# Mutating a minibinder against bacterial inositol monophosphatase

The target is a bacterial inositol monophosphatase: MQLSADDLSYLSQCAIRAATEAGALIASRSTESVAVEHKAGGDTLASQVVTEVDLLSDAAIIKMLKPTCDRYQLAMLTEESIDDSARLKQDHFWCVDPLDGTLSFIESLPGYAVSIALVSRAGEPLIGVVYDPVTATLYSAVKGQGVERNGEPWCHVPSGDTPLLTLISDRTLESRSDFPQLLQRIETMATQLGFSGVTTLHNGGAVMSACWGLEHGPGCYFKLPKTEPGGGSLWDFAATAALFNEMGAVASDFYGQPLELNRAESTFMNHRGVIFATEQRVATELMSQLQPFFSNYTPEIS

The starting binder is: MIKIKKDDFKDLKPKDPEDEEKFFDRLFDLIAEYMKIYGVEDMKDPKELEEFQRRLHKLIEKYIRAWNGELDDDDN

Modelled complex:
């Protein structure tokens, strides 16, 4: 089934309503989580609250989007659902993370969000919607129709000076024993490209980490390739891939190919890694400079 | 009609038995709210009800793990 530009526009409005409704639920419960944490003193109770919010957000999004699935023959994949492989049979599917960044939510830090994407069976993101309930910021992209931030056109503006390169550094990257060497490699790369240095942002989930790369651009965020399952899932990257594509920025793997956003073998994106960068020259250098840090790397002349 | 009973989850109990009553009170409140938001009362298609039951089972398993202090982070 082909989707017209008008179909995509209508579907994006449905996703926007779903994301903002789920986001309002998350926002109301984030205040509850803080109050409970101070009274109960329990990380276990915070885990219960974030789990409740995650599940209720999932229900709200499914309720809103389900009529579109019947009308447009869409499959539905959410982090909270069982993957029944309908996404491999239908021409398109919703790809949903009802609450990305659960640790950020638990710690009462920015960096959690709702992520809703429409993806073709071939793995092309056609719609991306992200709602940040901390700042009440809505990001939306529709293939061929540009990007909006809070309902206003949002365009990438090239820098004319020598800015810092923003590296979004997530908890997984920072936990590596070789993180200091990796960071030094990125700092060297940034200087060689003409940036005045590297600045870092922290504590985001995958969805907001990519968005922060755009907000604080020039920027980058990545997940290195690895052999074991993990490294984020389809729903962590599909909506922000749509944002980056429509912005004219880079969403790719570490081998220069588009992200495979409908893998048959797994919902994990670990095999080829993930790069989000505001500029191609940054993405290209990440691909070439970070190979020694891949889990399957074999040094030359061992 | 979907009905939830304590005996349906006897193999998925919280670790601390003194918390069992608090657990089930909170679980049933969560289930009631989840069903309201999901719109179960408006469902007529048997396939939709079957899908909801699978989601409900996964919801309860996840909540039990959270109650026991077992919450997964974002994938690394």
């Amino acid at each position: 089934m082909q989707l017209s530009a008008d179909d995509l526009s209508y579907l994006s409005q449905c996703a926007i309503r779903a994301a903002t409704e789920a986001g309002a639920l998350i926002a109301s419960r984030s205040t509850e989580s803080v109050a409970v944490e101070h009274k109960a003193g329990g990380d276990t109770l915070a885990s219960q609250v974030v789990t409740e919010v995650d599940l209720l957000s999932d229900a709200a999004i499914i309720k809103m989007l389900k009529p579109t699935c019947d009308r447009y023959q869409l499959a539905m994949l959410t982090e909270e659902s069982i993957d029944d492989s309908a996404r491999l049979k239908q021409d398109h599917f919703w790809c949903v993370d009802p609450l990305d960044g659960t640790l950020s939510f638990i710690e009462s830090l920015p960096g959690y969000a709702v992520s809703i994407a429409l993806v073709s069976r071939a793995g092309e993101p056609l719609i991306g919607v992200v709602y940040d309930p901390v700042t009440a910021t809505l990001y939306s992209a529709v293939k061929g129709q540009g990007v909006e931030r809070n309902g206003e056109p949002w365009c990438h503006v090239p820098s004319g000076d020598t800015p810092l390169l923003t590296l979004i550094s997530d908890r997984t990257l920072e936990s590596r024993s070789d993180f200091p060497q990796l960071l030094q490699r990125i700092e060297t790369m940034a200087t060689q490209l003409g940036f005045s240095g590297v600045t870092t942002l922290h504590n985001g989930g995958a969805v907001m980490s990519a968005c922060w790369g755009l907000e604080h651009g020039p920027g980058c965020y990545f997940k290195l390739p690895k052999t074991e399952p993990g490294g984020g899932s389809l729903w962590d990257f599909a909506a922000t891939a749509a944002l980056f594509n429509e912005m004219g920025a880079v969403a790719s793997d570490f081998y220069g190919q588009p992200l495979e956003l409908n893998r048959a073998e797994s919902t994990f994106m670990n095999h080829r890694g993930v790069i989000f960068a505001t500029e191609q020259r940054v993405a290209t250098e990440l691909m070439s400079q970070l190979q020694p840090f891949f889990s399957n790397y074999t040094p030359e002349i061992s | 009609m979907i009905k939830i009973k304590k005996d349906d989850f006897k193999d998925l109990k919280p670790k601390d038995p003194e918390d069992e009553e608090k657990f089930f009170d909170r679980l049933f409140d969560l289930i009631a709210e989840y069903m309201k938001i999901y719109g179960v009362e408006d469902m007529k298609d048997p396939k939709e009800l079957e899908e909801f039951q699978r989601r409900l089972h996964k919801l309860i398993e996840k909540y039990i793990r959270a109650w026991n202090g077992e919450l997964d982070d974002d994938d690394n």

Every structure and every effect on binding here is predicted by a model, not measured.

## Glu33Ile, Tyr34Val, Lys62Gln, Trp67Gln

The binder bearing isoleucine in place of Glu33, valine in place of Tyr34 and glutamines in place of Lys62 and Trp67 is predicted to stick far worse than its parent, the starting design.

In the parent, Glu33 forms a salt bridge with target Arg29, and Lys62 with target Asp54 and Glu80. Tyr34 covers target Leu55, Leu56 and Ala59, while Trp67 meets target Gln48. The mutant cannot be placed reliably, and no single mutation can be blamed. The parent stays.

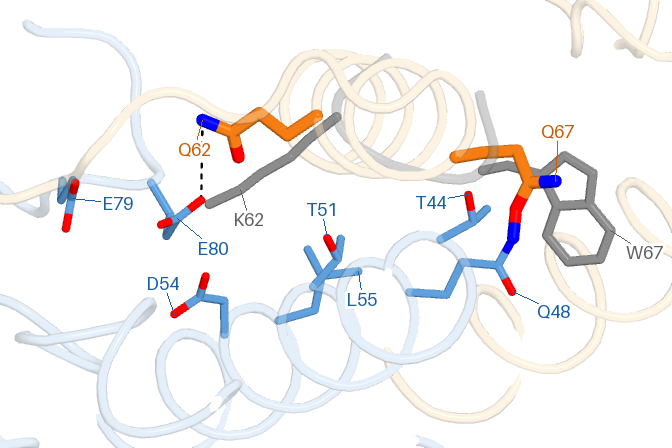
Glutamines in place of Lys62 and Trp67 near target Gln48, Asp54 and Glu80, with old side chains gray, new ones orange and target residues blue. In every panel, a dashed line is a polar contact in that particular model; the text counts only contacts that most of the models share.

## Tyr38Leu

With leucine in place of Tyr38, the modelled interface binds about the same. From the binder's first helix, leucine rests against target Ala59 and Ile62 as tyrosine does, adding a backbone hydrogen bond to target Lys63. The aromatic ring appears dispensable, but the mutant is not kept.

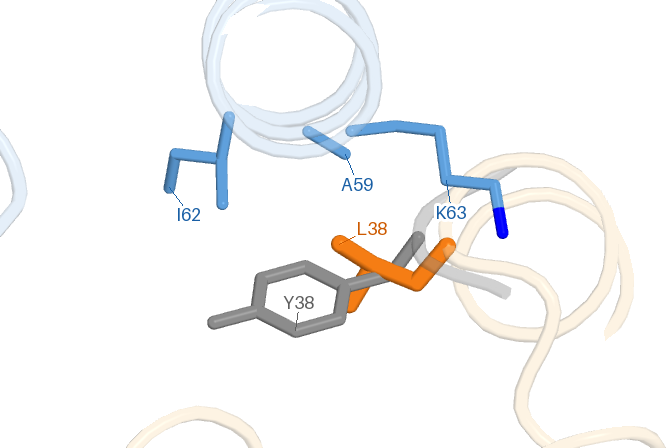
Leucine in place of Tyr38, beside target Ala59, Ile62 and Lys63.

## Tyr38Leu, Lys58Ala

By the model's reckoning, the mutant with leucine in place of Tyr38 and alanine in place of Lys58 is a stronger binder than the parent.

Alanine, on the second helix, gives up lysine's hydrogen bonds to the target backbone from Glu79 to Ser81. Binder Arg26 gains a hydrogen bond to target Gln48, while binder Arg55 loses its salt bridge to target Asp58. Since leucine alone is neutral, alanine probably makes the difference, though the contacts do not show why. Both mutations carry forward.

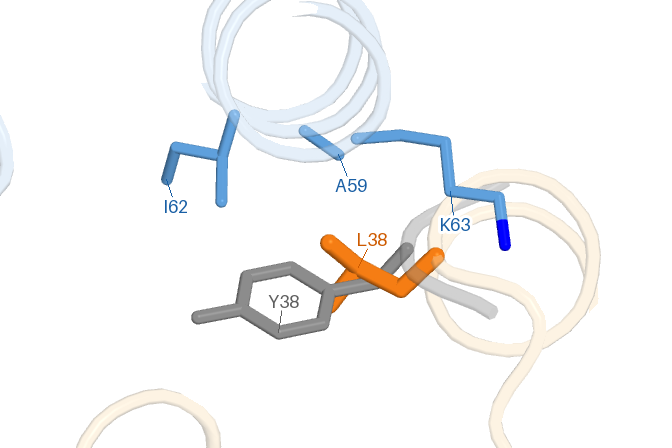
Leucine in place of Tyr38, with target Ala59, Ile62 and Lys63.

## Pro14Ile

Isoleucine in place of Pro14 is predicted to enhance affinity. Neither residue makes a lasting contact from this loop, so the interface offers no explanation. Proline restricts the backbone, and replacing it may let the loop settle differently. This mutant becomes the parent.

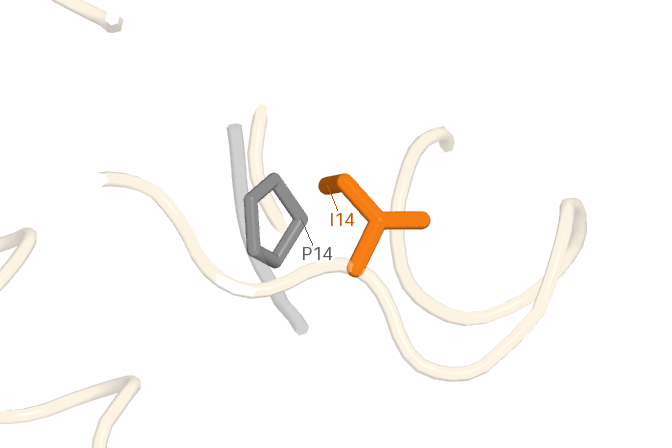
Isoleucine in place of Pro14, with no target residue near enough to draw.

## Glu33Asn, Tyr63Phe

Asparagine in place of Glu33, with phenylalanine in place of Tyr63, seems neutral for predicted binding. Asn33 still touches target Leu56 but loses the salt bridge to target Arg29. Phe63 stays against target Glu52 without the hydroxyl that hydrogen-bonds to it. Neither polar link looks essential, and the parent is retained.

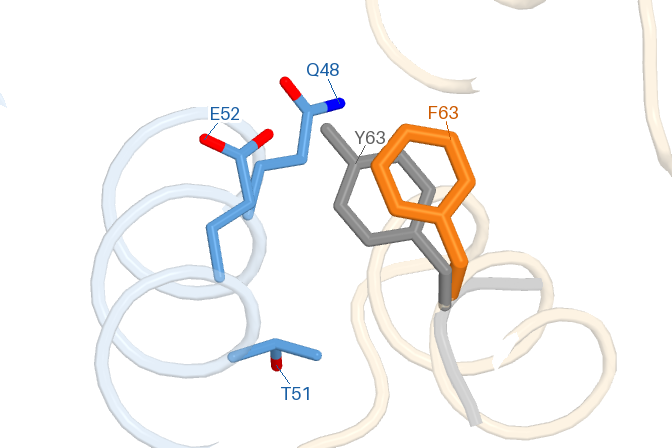
Phenylalanine in place of Tyr63, near target Gln48, Thr51 and Glu52.

## Pro17Glu, Glu21Arg, Lys22Leu, Leu71Asp

The binder bearing glutamate in place of Pro17, arginine in place of Glu21, leucine in place of Lys22 and aspartate in place of Leu71 is expected to stick better than the parent.

Of the new residues, only Leu22 steadily touches the target, finding a hydrophobic partner in its Leu45. Binder Lys15 and Asp19 also settle against target Ala40, with Asp19 hydrogen-bonding to its backbone. A wider grip on this target loop plausibly explains the gain, although no mutation is tested alone. All four carry forward.

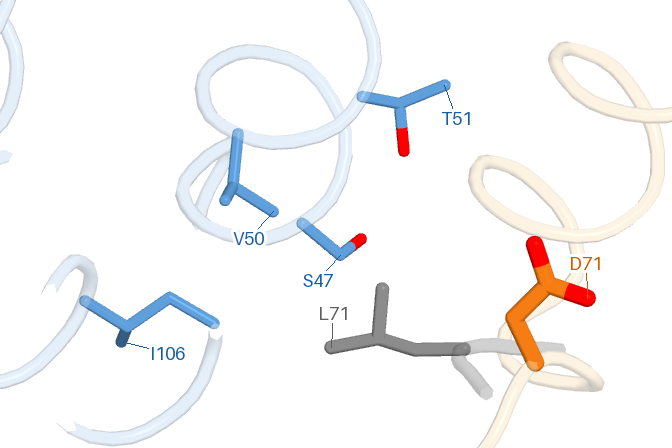
Aspartate in place of Leu71, near target Ser47, Val50, Thr51 and Ile106.

## Ile37Trp, Leu38Pro, Gly39Asn, Arg55Leu

With tryptophan in place of Ile37, proline in place of Leu38, asparagine in place of Gly39 and leucine in place of Arg55, the modelled interface binds far worse.

The parent's Ile37, Leu38 and Arg55 together cover target Leu56, Ala59, Ala60 and Ile62. Tryptophan may crowd this patch and proline may distort the helix, but there is no trustworthy mutant complex to check. The parent stays.

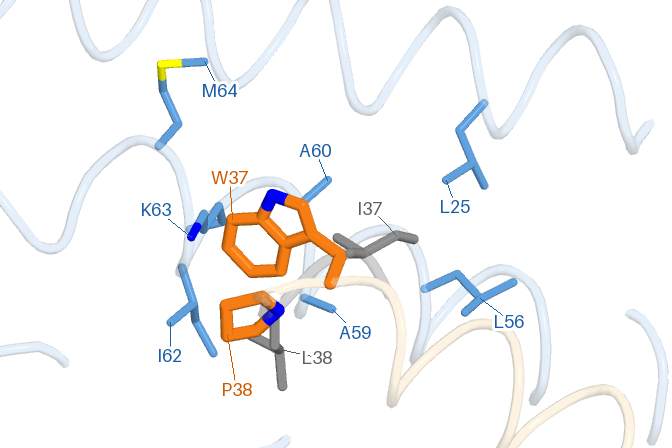
Tryptophan in place of Ile37 and proline in place of Leu38, overlaid on the parent's pose near target Leu56, Ala59 and Ile62.

## Glu33Tyr, Leu38Ile, Ala66Asn, Trp67Asn

By the model's reckoning, tyrosine in place of Glu33, isoleucine in place of Leu38 and asparagines in place of Ala66 and Trp67 make a far weaker binder.

In the parent, Ala66 sits against target Thr51, and Trp67 spreads across target Lys39, Leu45 and Gln48. Small, polar asparagine probably cannot replace that broad ring, though the mutant's placement is uncertain and the other mutations may contribute. None is kept.

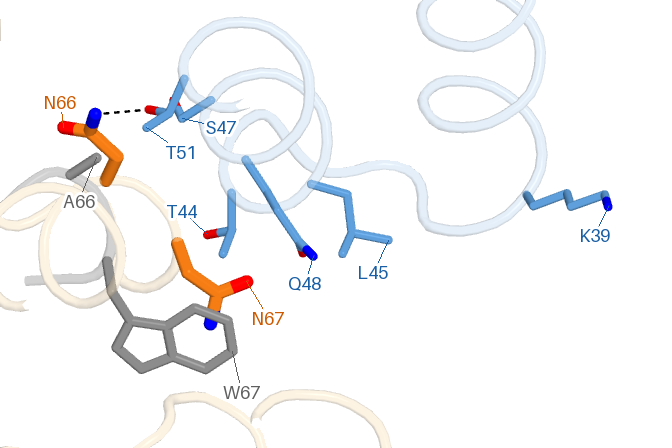
Asparagines in place of Ala66 and Trp67, near target Lys39, Leu45, Gln48 and Thr51.

## Tyr34His, Leu38Val, Ala66Leu, Asp73Ile

Histidine in place of Tyr34, valine in place of Leu38, leucine in place of Ala66 and isoleucine in place of Asp73 are together predicted to lower affinity greatly.

His34 no longer reaches target Leu55, and Val38 falls short of target Ile62. Leu66 keeps the contact with target Thr51, and Ile73 gains target Ser47 and Val50. Thinner hydrophobic coverage by the first helix may outweigh that addition. The parent stands.

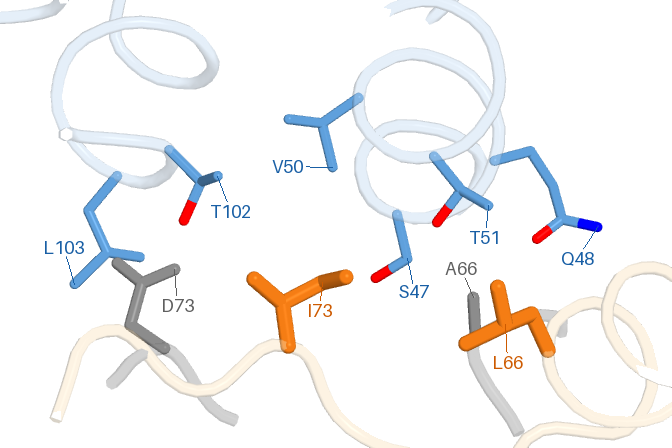
Leucine in place of Ala66 and isoleucine in place of Asp73, near target Ser47, Val50 and Thr51.

## Arg26Phe, Leu38Tyr, Ala66Pro, Asn76Tyr

Phenylalanine in place of Arg26, proline in place of Ala66 and tyrosines in place of Leu38 and Asn76 seem to hurt predicted binding severely.

No dependable complex emerges. Phenylalanine cannot reproduce Arg26's salt bridges to target Glu37 and Glu52, and proline may disrupt the second helix. Tyr38, tolerated earlier, is a less likely culprit. The mutant is dropped.

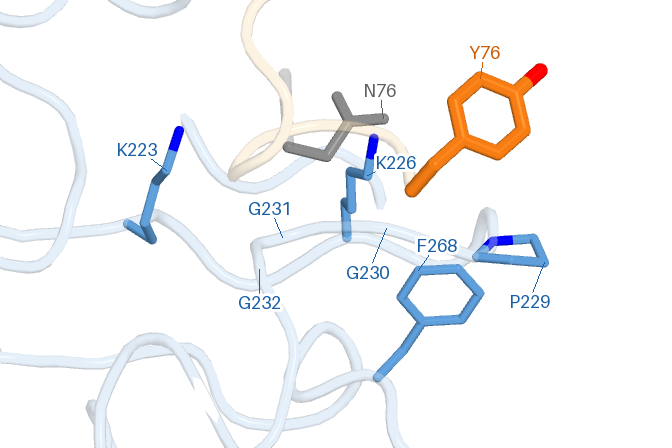
Tyrosine in place of Asn76, overlaid on the parent's pose near target Lys223, Gly232 and Phe268.

## Asp19Leu, Arg26Pro

The binder bearing leucine in place of Asp19 and proline in place of Arg26 is predicted to stick far worse than the parent.

Asp19's hydrogen bond to target Ala40 disappears, as do Arg26's salt bridges. The binder shifts, and its Leu22 leaves target Leu45. Lost polar anchors and a proline within the helix could both contribute. Neither mutation is kept.

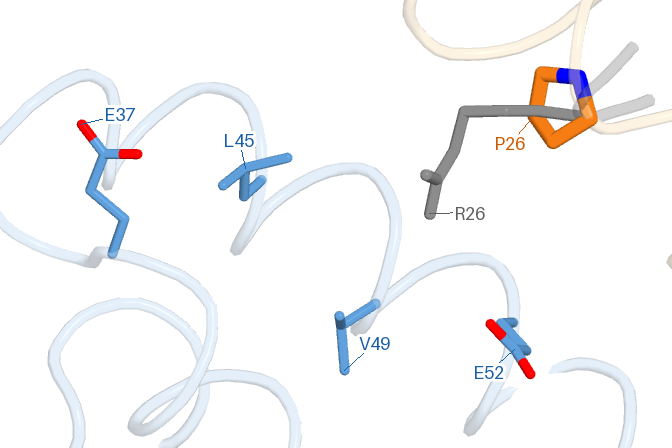
Proline in place of Arg26, near target Glu37, Leu45 and Glu52.

## Tyr63Lys

With lysine in place of Tyr63, the modelled interface binds much as before. Lysine forms a salt bridge with target Glu52 and a hydrogen bond with target Gln48, but binder Lys15 and Asp19 let go of target Ala40. Gains and losses may cancel, and the parent stays.

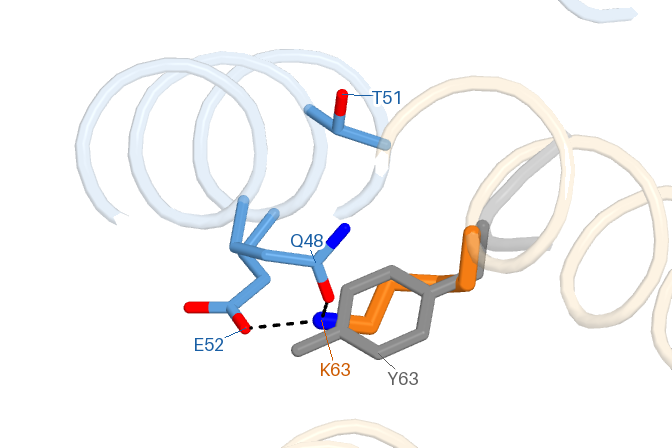
Lysine in place of Tyr63, beside target Gln48, Thr51 and Glu52.

## Lys62Ser, Asp74Thr

By the model's reckoning, serine in place of Lys62 and threonine in place of Asp74 give about as good a binder as the parent.

Serine forfeits the salt bridges to target Asp54 and Glu80, while threonine removes a negative charge near target Asp236. Either relieved repulsion offsets the loss, or neither matters much. The parent is retained.

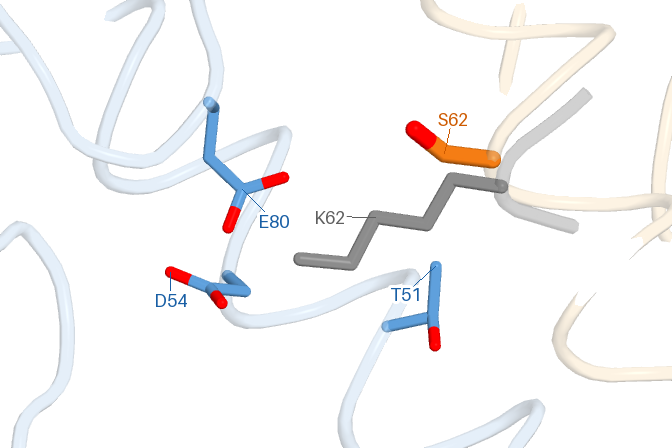
Serine in place of Lys62, near target Thr51, Asp54 and Glu80.

## Tyr63Phe, Ala66Arg, Asp73Leu, Asp74Leu

Phenylalanine in place of Tyr63, arginine in place of Ala66 and leucines in place of Asp73 and Asp74 are predicted to roughly preserve affinity.

Arg66 hydrogen-bonds to target Thr51 and both leucines reach target Leu103, while Phe63 loses the hydrogen bond to target Glu52. Extra contacts evidently need not improve a design, perhaps because pinning down a flexible tail has a cost. The parent stays.

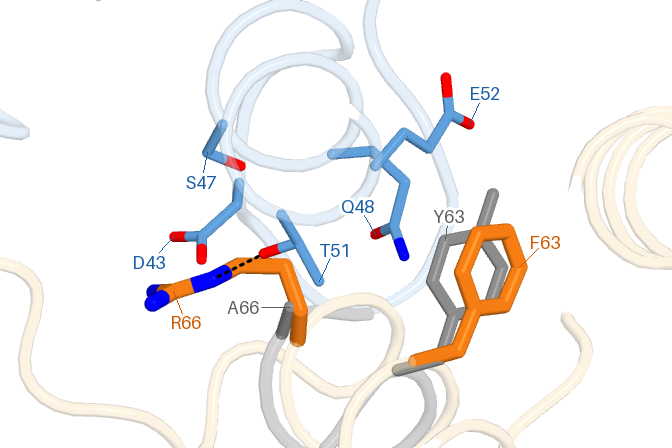
Arginine in place of Ala66 and phenylalanine in place of Tyr63, near target Gln48, Thr51 and Glu52.

## Trp67Glu, Asp74Asn

Glutamate in place of Trp67, with asparagine in place of Asp74, seems to hurt predicted binding. Glu67 hydrogen-bonds to target Gln48 but leaves target Lys39 and Leu45, and the hold on target Ala40 also goes. Since other mutants tolerate uncharged residues at binder position 74, the missing ring is the likelier cause. The mutant is dropped.

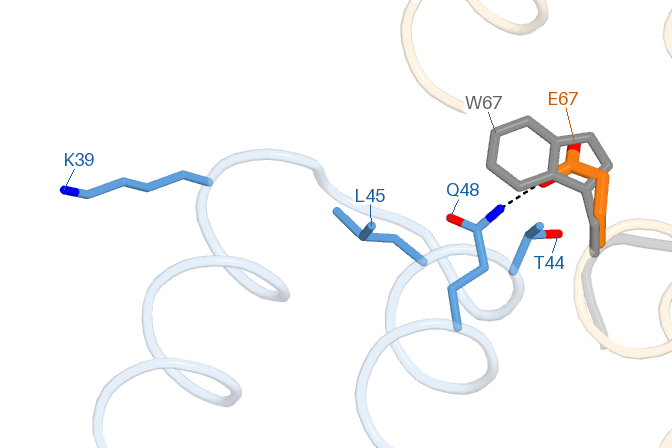
Glutamate in place of Trp67, near target Lys39, Leu45 and Gln48.

## Leu30Gly, Asp75Glu

The binder bearing glycine in place of Leu30 and glutamate in place of Asp75 is expected to stick far worse than the parent.

The parent's Leu30 lies against target Glu52 and Leu56, whereas Asp75 makes a backbone hydrogen bond to target Lys223. Glycine removes a hydrophobic side chain and tends to loosen helices, making it the stronger suspect, though the mutant cannot be positioned with confidence. The parent stands.

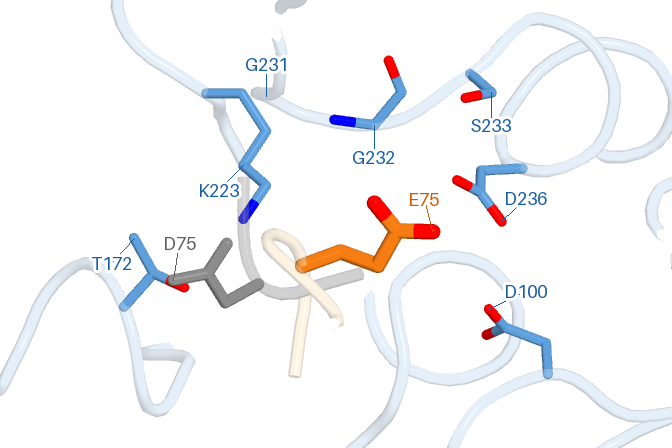
Glutamate in place of Asp75, near target Lys223, Gly232 and Asp236.

## The final design and what the target wants

The best design, predicted to bind far better than the starting one, carries the new residues Ile14, Glu17, Arg21, Leu22, Leu38, Ala58 and Asp71.

Its sequence is: MIKIKKDDFKDLKIKDEEDERLFFDRLFDLIAEYMKILGVEDMKDPKELEEFQRRLHALIEKYIRAWNGEDDDDDN

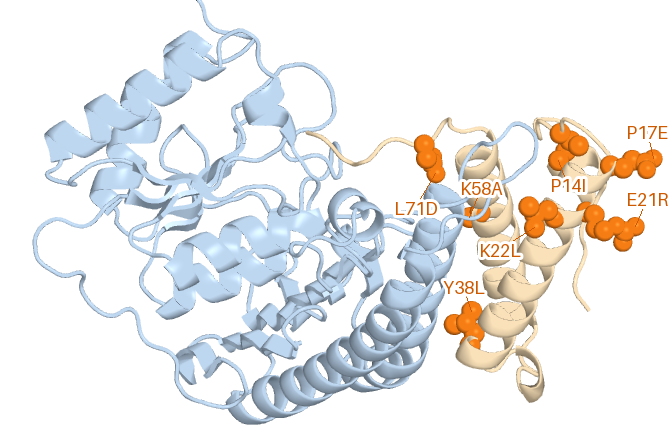
The final complex, with the target pale blue, the binder pale orange and the mutated side chains as orange spheres.

The predictions favor hydrophobic side chains at binder positions 30, 34, 37 and 38, covering the target helix at Leu55, Leu56, Ala59, Ala60 and Ile62. They also favor a positive charge at binder position 26, facing target Glu37 and Glu52. The target loop around Ala40 and Leu45 appears to suit a binder with a hydrogen-bonding aspartate at 19, a leucine at 22 and a broad aromatic ring at 67.

Elsewhere the binder has more freedom: position 63 accepts tyrosine, phenylalanine or lysine, position 58 does well with alanine, and the salt bridges from 33 and 62 appear expendable. Although the evidence comes mostly from combined mutations, the predictions argue against putting proline or glycine at helical contact positions, shrinking the side chains at 34 and 38 to histidine and valine, or trading Trp67 for a smaller polar residue.